# Substitutions in a minibinder for an ShKT domain-containing protein

The target is an ShKT domain-containing protein from unclassified Deltaproteobacteria.

Target sequence: MLLGGSQKSAEQVVVSERSKIHGIAQSLGLSDGTAAMVSGATRHSCLETCQLKDDLCRSSDTICDIAKQHHDAEFSDTCLWASTLCTEAKDSCRRCEP

Starting binder: DEEEEKKELEKFKRKMRNKLLGSDSSDEEELKKFLEKLIKEFEEFLAEHPEFPEEAKEKMREEFFKMLERMKRFMKRLLKLQQ

Modelled complex:
Amino acid sequence: MLLGGSQKSAEQVVVSERSKIHGIAQSLGLSDGTAAMVSGATRHSCLETCQLKDDLCRSSDTICDIAKQHHDAEFSDTCLWASTLCTEAKDSCRRCEP
Amino acid sequence: DEEEEKKELEKFKRKMRNKLLGSDSSDEEELKKFLEKLIKEFEEFLAEHPEFPEEAKEKMREEFFKMLERMKRFMKRLLKLQQ
């Protein structure tokens, strides 16, 4: 059922999902220590923050599923990177709640 | 000792991979400049650990640059696909 299961198709999906995660993480000010990503942060309502978290974590799950399917070391590294940001986004959404 | 050295290197390598994957490089020239920064951070890492034997530092250099070469090739492929 995975019609885009070739290595090249998987790379295209990983690139697209990484780009989405990068943009959301920058907007939320999430970064495992990179100052450049923090400088691009914008203000969001709590609803927006939690919606962005859902989008980011969905992209993270996609990358990690691809990493499992292809047993590729670089996809696995990307999954770990994305998972770290998903956790940070979840924390940001959680902090919005009273 | 040797297990502690390996743990410190793996921790540092993970930080560098995350920085590279989260980097905002738009072309190969920016990627090269970012990689040069990571190399400088690696030299600072070694300088912060004078207790590491020179033999261990040499092994760490081999592992770090092997990782960087793999990541550089991967990032170049990603940059091509972003166009």
């Amino acid at each position: 059922m995975l019609l885009g299961g070739s290595q090249k198709s998987a790379e295209q999906v990983v690139v697209s999902e990484r780009s989405k995660i990068h943009g959301i993480a920058q907007s939320l000010g999430l970064s495992d220590g990179t100052a450049a990503m923090v400088s691009g942060a914008t203000r969001h309502s709590c609803l927006e923050t939690c919606q962005l978290k859902d989008d980011l974590c969905r992209s993270s799950d996609t990358i990690c599923d691809i990493a499992k399917q292809h047993h590729d070391a670089e996809f696995s590294d990307t999954c770990l990177w994305a998972s770290t940001l998903c956790t940070e986004a979840k924390d940001s959404c959680r902090r919005c709640e009273p | 000792d040797e297990e502690e050295e390996k743990k410190e290197l793996e921790k540092f390598k993970r930080k560098m991979r995350n920085k590279l994957l989260g980097s905002d490089s738009s072309d190969e020239e920016e990627l090269k400049k970012f990689l040069e920064k990571l190399i400088k951070e690696f030299e600072e890492f070694l300088a912060e650990h004078p207790e590491f034997p020179e033999e261990a530092k040499e092994k760490m250099r081999e592992e770090f640059f092997k990782m960087l070469e793999r990541m550089k090739r991967f990032m170049k492929r990603l940059l091509k696909l972003q166009q």

All structures and binding effects here are computed, so however plausible they seem, they are predictions and not measurements.

## Helix 3 and the target's glutamates

Imagine a variant that differs from the starting binder only by Arg70 to Leu. How would its affinity compare?

Prediction: Much lower. Arg70, in helix 3, forms a salt bridge with target Glu74. Leucine has no charge to offer, which probably explains why the variant cannot be placed reliably on the target.

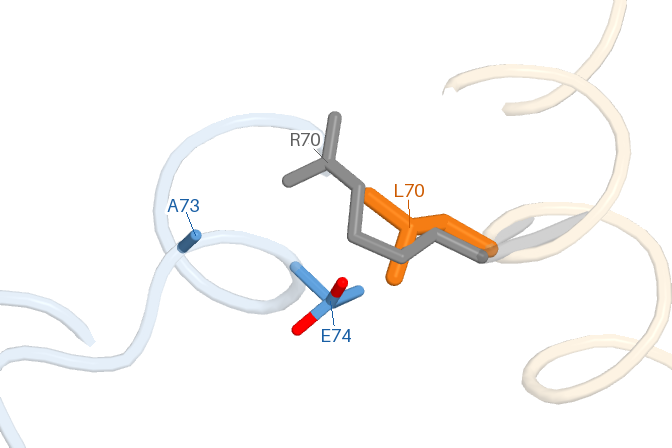
Arg70 to Leu overlaid on the earlier pose near target Ala73 and Glu74, with the old side chain gray, the new one orange and target residues blue. Dashes in these pictures mark polar contacts in a single prediction; the description keeps to bonds found in a majority of the models.

How would Arg77 to Gln change the binder's engagement with the target?

Prediction: It weakens sharply. Further along helix 3, Arg77 pairs with target Glu11. Glutamine is polar but shorter and neutral, and the binding pose becomes uncertain, suggesting that polarity alone is not enough here.

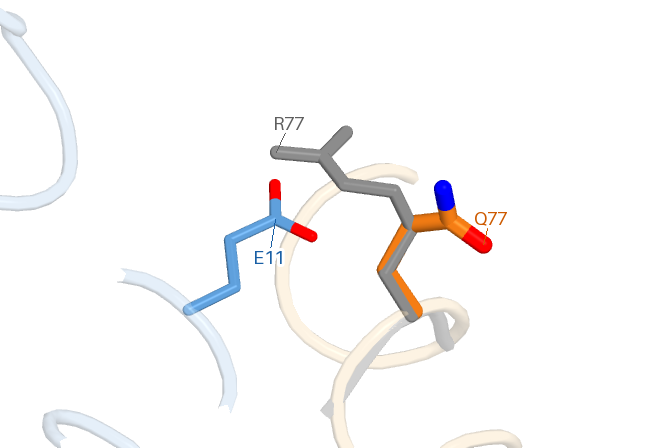
Arg77 to Gln overlaid on the earlier pose, beside target Glu11.

## Around target His22 and Phe75

Would Gly22 to Ala together with Glu69 to Lys make binding worse or better?

Prediction: Worse. Gly22, at the end of helix 1, hydrogen-bonds through its backbone to target His22, while Glu69 in helix 3 has no lasting contact. The variant finds no dependable pose. Either the added methyl group or the charge reversal could be responsible.

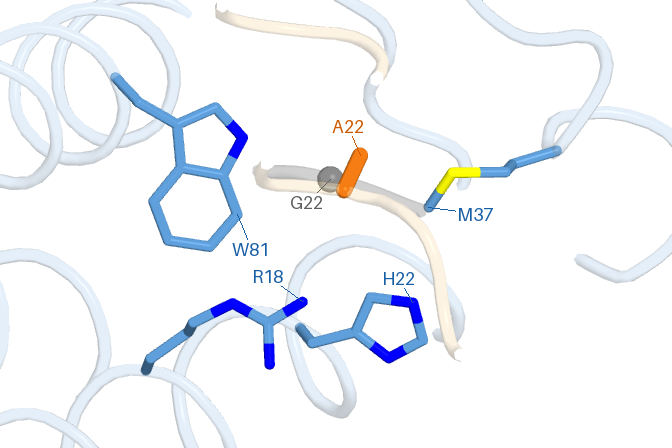
Gly22 to Ala with target Arg18, His22, Met37 and Trp81.

Suppose the only substitution is Phe74 to Thr. How would affinity compare?

Prediction: Lower. The binder's Phe74 lies against target Glu74 and Phe75. Small, polar threonine probably cannot cover the same surface as an aromatic ring, and the pose is no longer well defined.

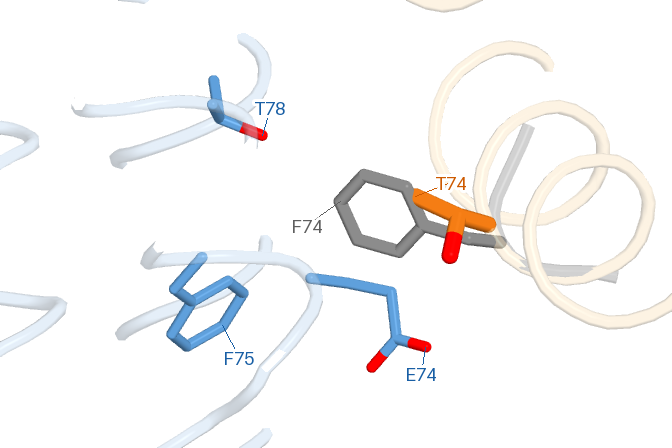
Phe74 to Thr overlaid on the earlier pose, near target Glu74, Phe75 and Thr78.

## Helix 1 and target Asp77, Trp81 and Thr34

How would Arg17 to Asp affect engagement?

Prediction: It weakens greatly. Arg17, in helix 1, rests against target Asp77 and forms a salt bridge with it. Aspartate would set two negative charges face to face, a likely reason that no convincing pose emerges.

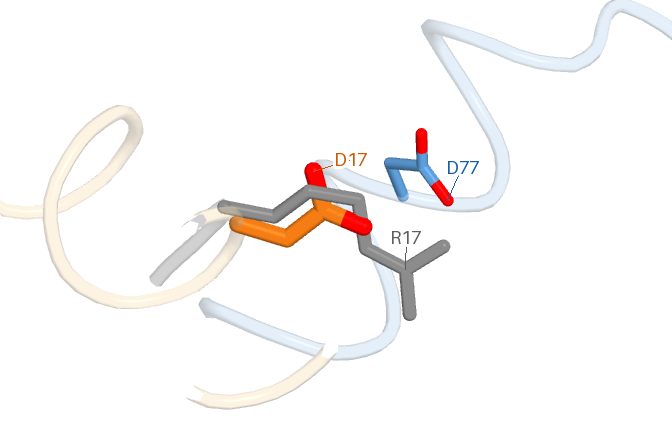
Arg17 to Asp overlaid on the earlier pose, beside target Asp77.

Would Leu21 to Phe hurt binding or help it?

Prediction: It hurts badly. Leu21 nestles against target Asp77 and Trp81, and its backbone hydrogen-bonds to target Arg18. Phenylalanine is also hydrophobic, yet the variant has no reliable pose, so the site appears to care about shape.

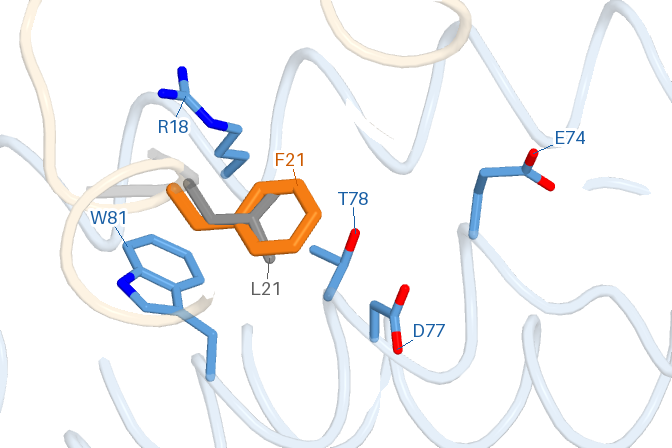
Leu21 to Phe among target Arg18, Glu74, Asp77, Thr78 and Trp81.

Picture a variant with both Lys19 to Arg and Leu78 to Gly. How would its affinity compare?

Prediction: Far lower, with an uncertain pose. Lys19 in helix 1 leans on target Thr34, and Leu78 in helix 3 on target Val15. Arginine keeps the charge, whereas glycine removes a hydrophobic side chain and tends to loosen helices. That makes glycine the likelier culprit, though neither substitution is tested alone.

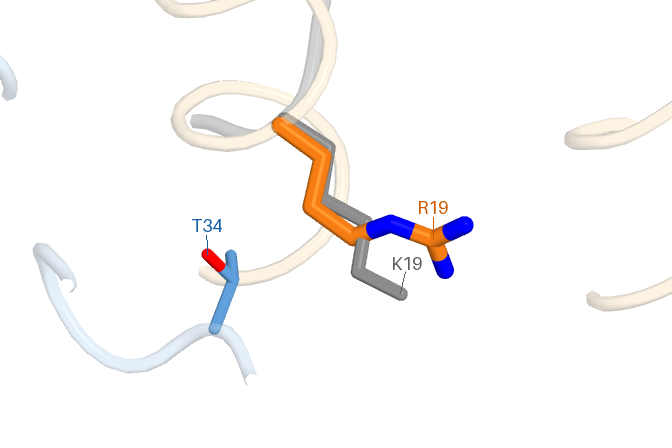
Lys19 to Arg beside target Thr34.

## Around target Arg18 and Leu80

What would Met75 to Leu do to engagement?

Prediction: It strengthens it, and this variant becomes the current lead. Both side chains only graze target Arg18 from helix 3, so the contacts do not explain the gain. The less flexible leucine might steady the binder's own packing.

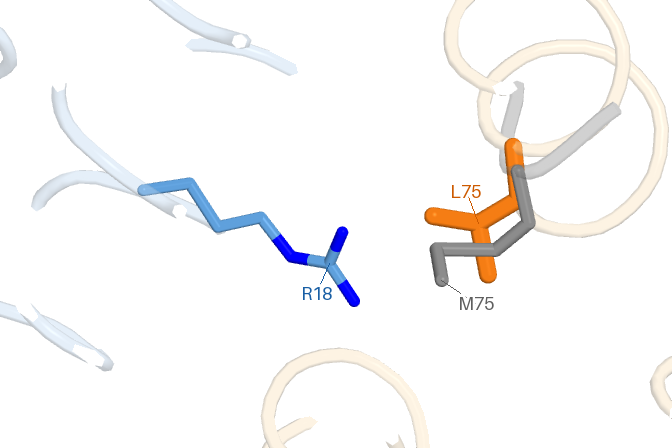
Met75 to Leu beside target Arg18.

Would Arg17 to Met plus Gln82 to Leu make the current lead a worse binder or a better one?

Prediction: Much worse. In the current lead, Arg17 lies against target Asp77 and Leu80, and Gln82, near the end of helix 3, meets target Val15. Both replacements are hydrophobic, but the variant cannot be docked with confidence. Losing the positive charge near Asp77 may matter, although the two effects cannot be separated.

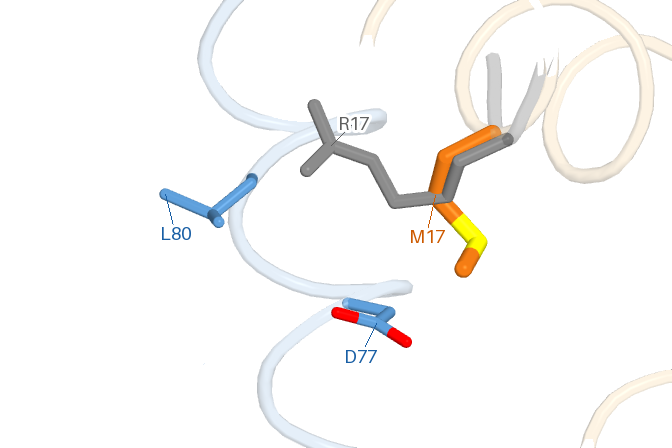
Arg17 to Met overlaid on the earlier pose, near target Asp77 and Leu80.

## The loop and the end of helix 1

Imagine the current lead with just Asp24 to Met. How would its affinity compare?

Prediction: Higher, making this the current lead. In the loop after helix 1, Asp24 rests on target His22 alone, while methionine extends across target Arg18, Ser19 and His22. Meanwhile, binder Gly22 and Ser23 lose their backbone hydrogen bonds to His22 and Arg18, and binder Arg17 leaves target Leu80. The broader packing of a long, nonpolar side chain seems to outweigh those losses.

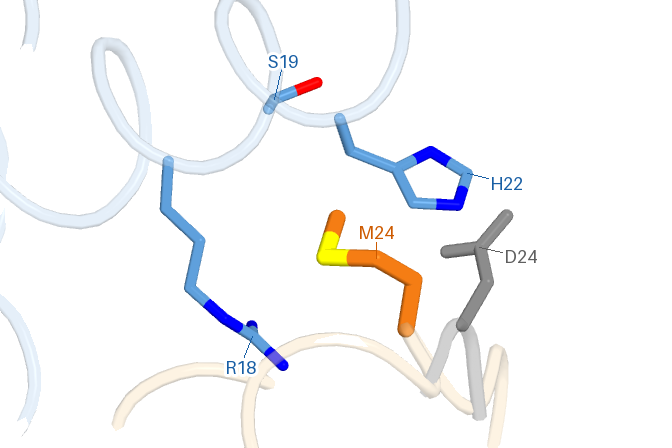
Asp24 to Met with target Arg18, Ser19 and His22.

How would Gly22 to Ala, on its own, change engagement?

Prediction: It weakens severely. Gly22 now only brushes target His22 and Trp81, yet alanine leaves the pose in doubt, as it did in the earlier pair. There may be no room for a methyl group, or the helix end may need a backbone shape that glycine adopts more easily.

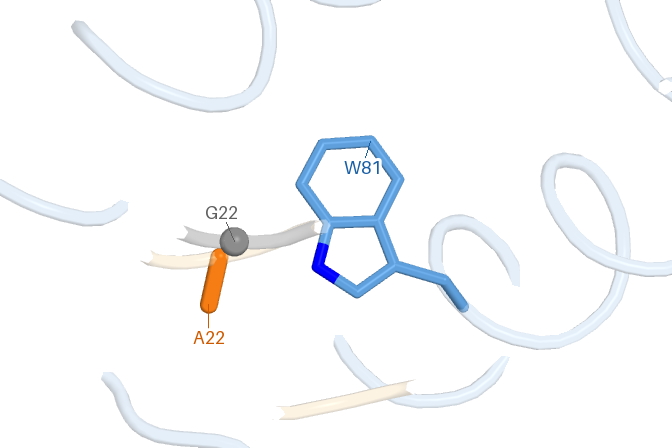
Gly22 to Ala overlaid on the earlier pose, beside target Trp81.

## Along the face of helix 1

Would Lys13 to Arg with Arg17 to Val make binding worse or better?

Prediction: Far worse. Val17 still touches target Asp77 but cannot form a salt bridge. Arg13 takes over that pairing, where Lys13 had no lasting contact, and binder Arg14 gains a contact with target Leu80. A bridge from one helical turn away apparently does not make up for the original, though both substitutions could contribute.

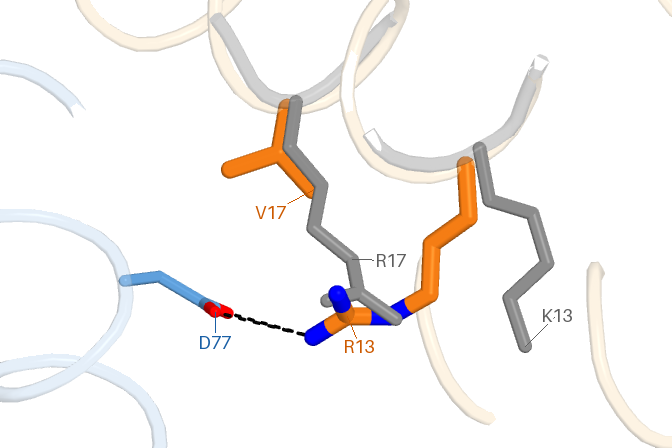
Lys13 to Arg and Arg17 to Val beside target Asp77.

Consider a variant carrying Arg17 to Ser and Lys19 to Tyr. How would its affinity compare?

Prediction: Much lower, with no trustworthy pose. Serine cannot reproduce Arg17's salt bridge with target Asp77, and tyrosine puts a bulky ring where Lys19 meets target Thr34. The blame cannot be divided, but the result fits the other replacements of Arg17.

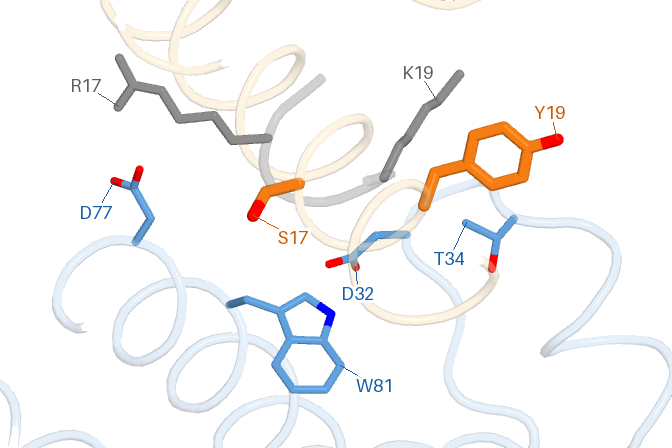
Arg17 to Ser and Lys19 to Tyr with target Asp32, Thr34, Asp77 and Trp81.

How would Leu9 to Phe together with Arg14 to Gln change engagement?

Prediction: It strengthens, and the pair joins the current lead. Position 9 has no persistent target contact before or after. Arg14 skims target Thr84, and Gln14 skims target Leu80 instead. These faint contacts do not account for the gain, and neither substitution can be credited alone.

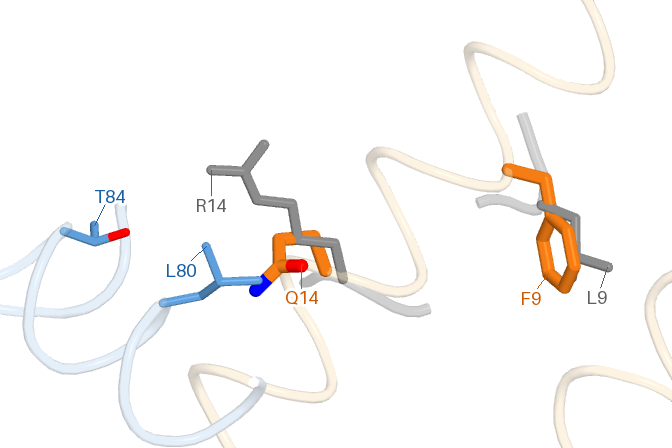
Leu9 to Phe and Arg14 to Gln with target Leu80 and Thr84.

## Hydrophobic side chains on helices 1 and 3

Would Leu21 to Met combined with Leu78 to Arg harm binding or improve it?

Prediction: It harms it greatly, and the pose becomes unreliable. Methionine replaces the branched leucine against target Asp77 and Trp81, while arginine brings a charge to nonpolar target Val15. Either could disturb the fit, in keeping with the earlier variants at these positions.

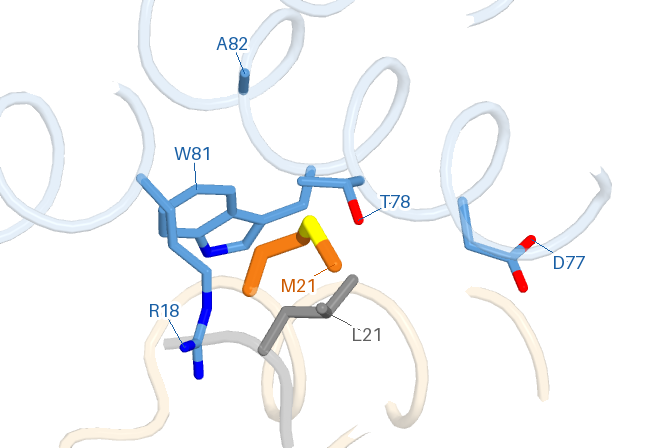
Leu21 to Met overlaid on the earlier pose, among target Arg18, Asp77, Thr78, Trp81 and Ala82.

Imagine the current lead with only Phe65 to Lys. How would its affinity compare?

Prediction: Roughly unchanged, so the current lead keeps Phe65. Neither side chain at this helix 3 position makes sustained contact with the target, which may be why such a different chemistry is tolerated.

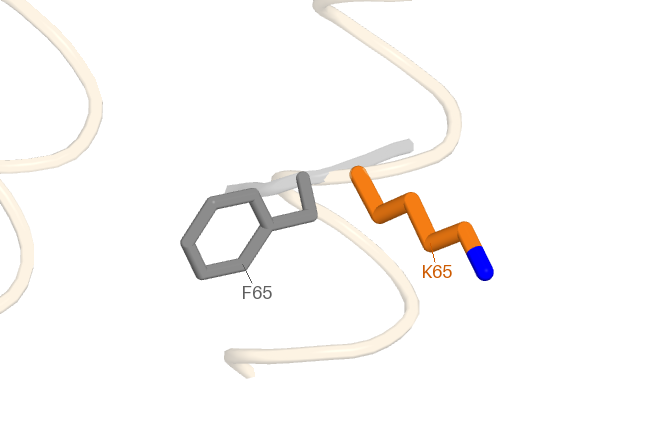
Phe65 to Lys, with no target residue close enough to be drawn.

## What this target wants from a binder

The best design carries Leu9 to Phe, Arg14 to Gln, Asp24 to Met and Met75 to Leu. It is predicted to bind far better than the starting binder, through a confidently modelled interface.

Final binder: DEEEEKKEFEKFKQKMRNKLLGSMSSDEEELKKFLEKLIKEFEEFLAEHPEFPEEAKEKMREEFFKMLERMKRFLKRLLKLQQ

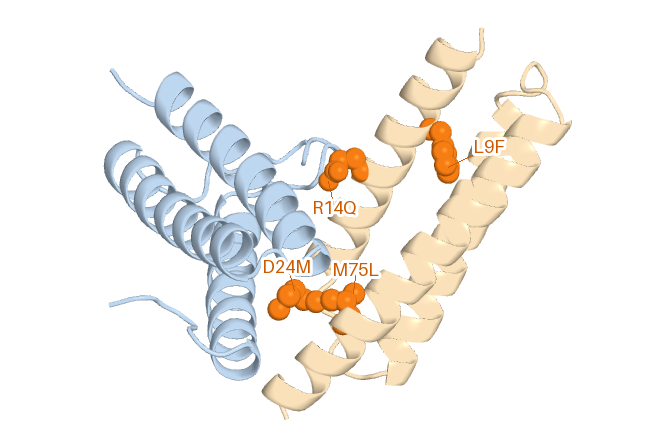
The final complex, with the target pale blue, the binder pale orange and the substituted side chains as orange spheres.

The predictions favor three binder arginines facing the target's acidic residues: Arg17 with Asp77, Arg77 with Glu11, and Arg70 with Glu74 and, in the final design, Asp77 too.

They also favor well-fitted hydrophobic side chains: Leu21 against target Asp77 and Trp81, aromatic Phe74 against target Glu74 and Phe75, and a long, nonpolar Met24 across target Arg18, Ser19 and His22. Binder Leu78, Leu81 and Gln82 gather around target Val15, and binder Asn18 rests on target Trp81, though none of these four is tested alone. Leu75 and the Phe9 and Gln14 pair are favored for reasons the contacts leave open.

The predictions argue against neutralizing or reversing the three arginines' charge, putting a ring at position 21, swapping Phe74 for a small polar residue, or adding even a methyl group to Gly22.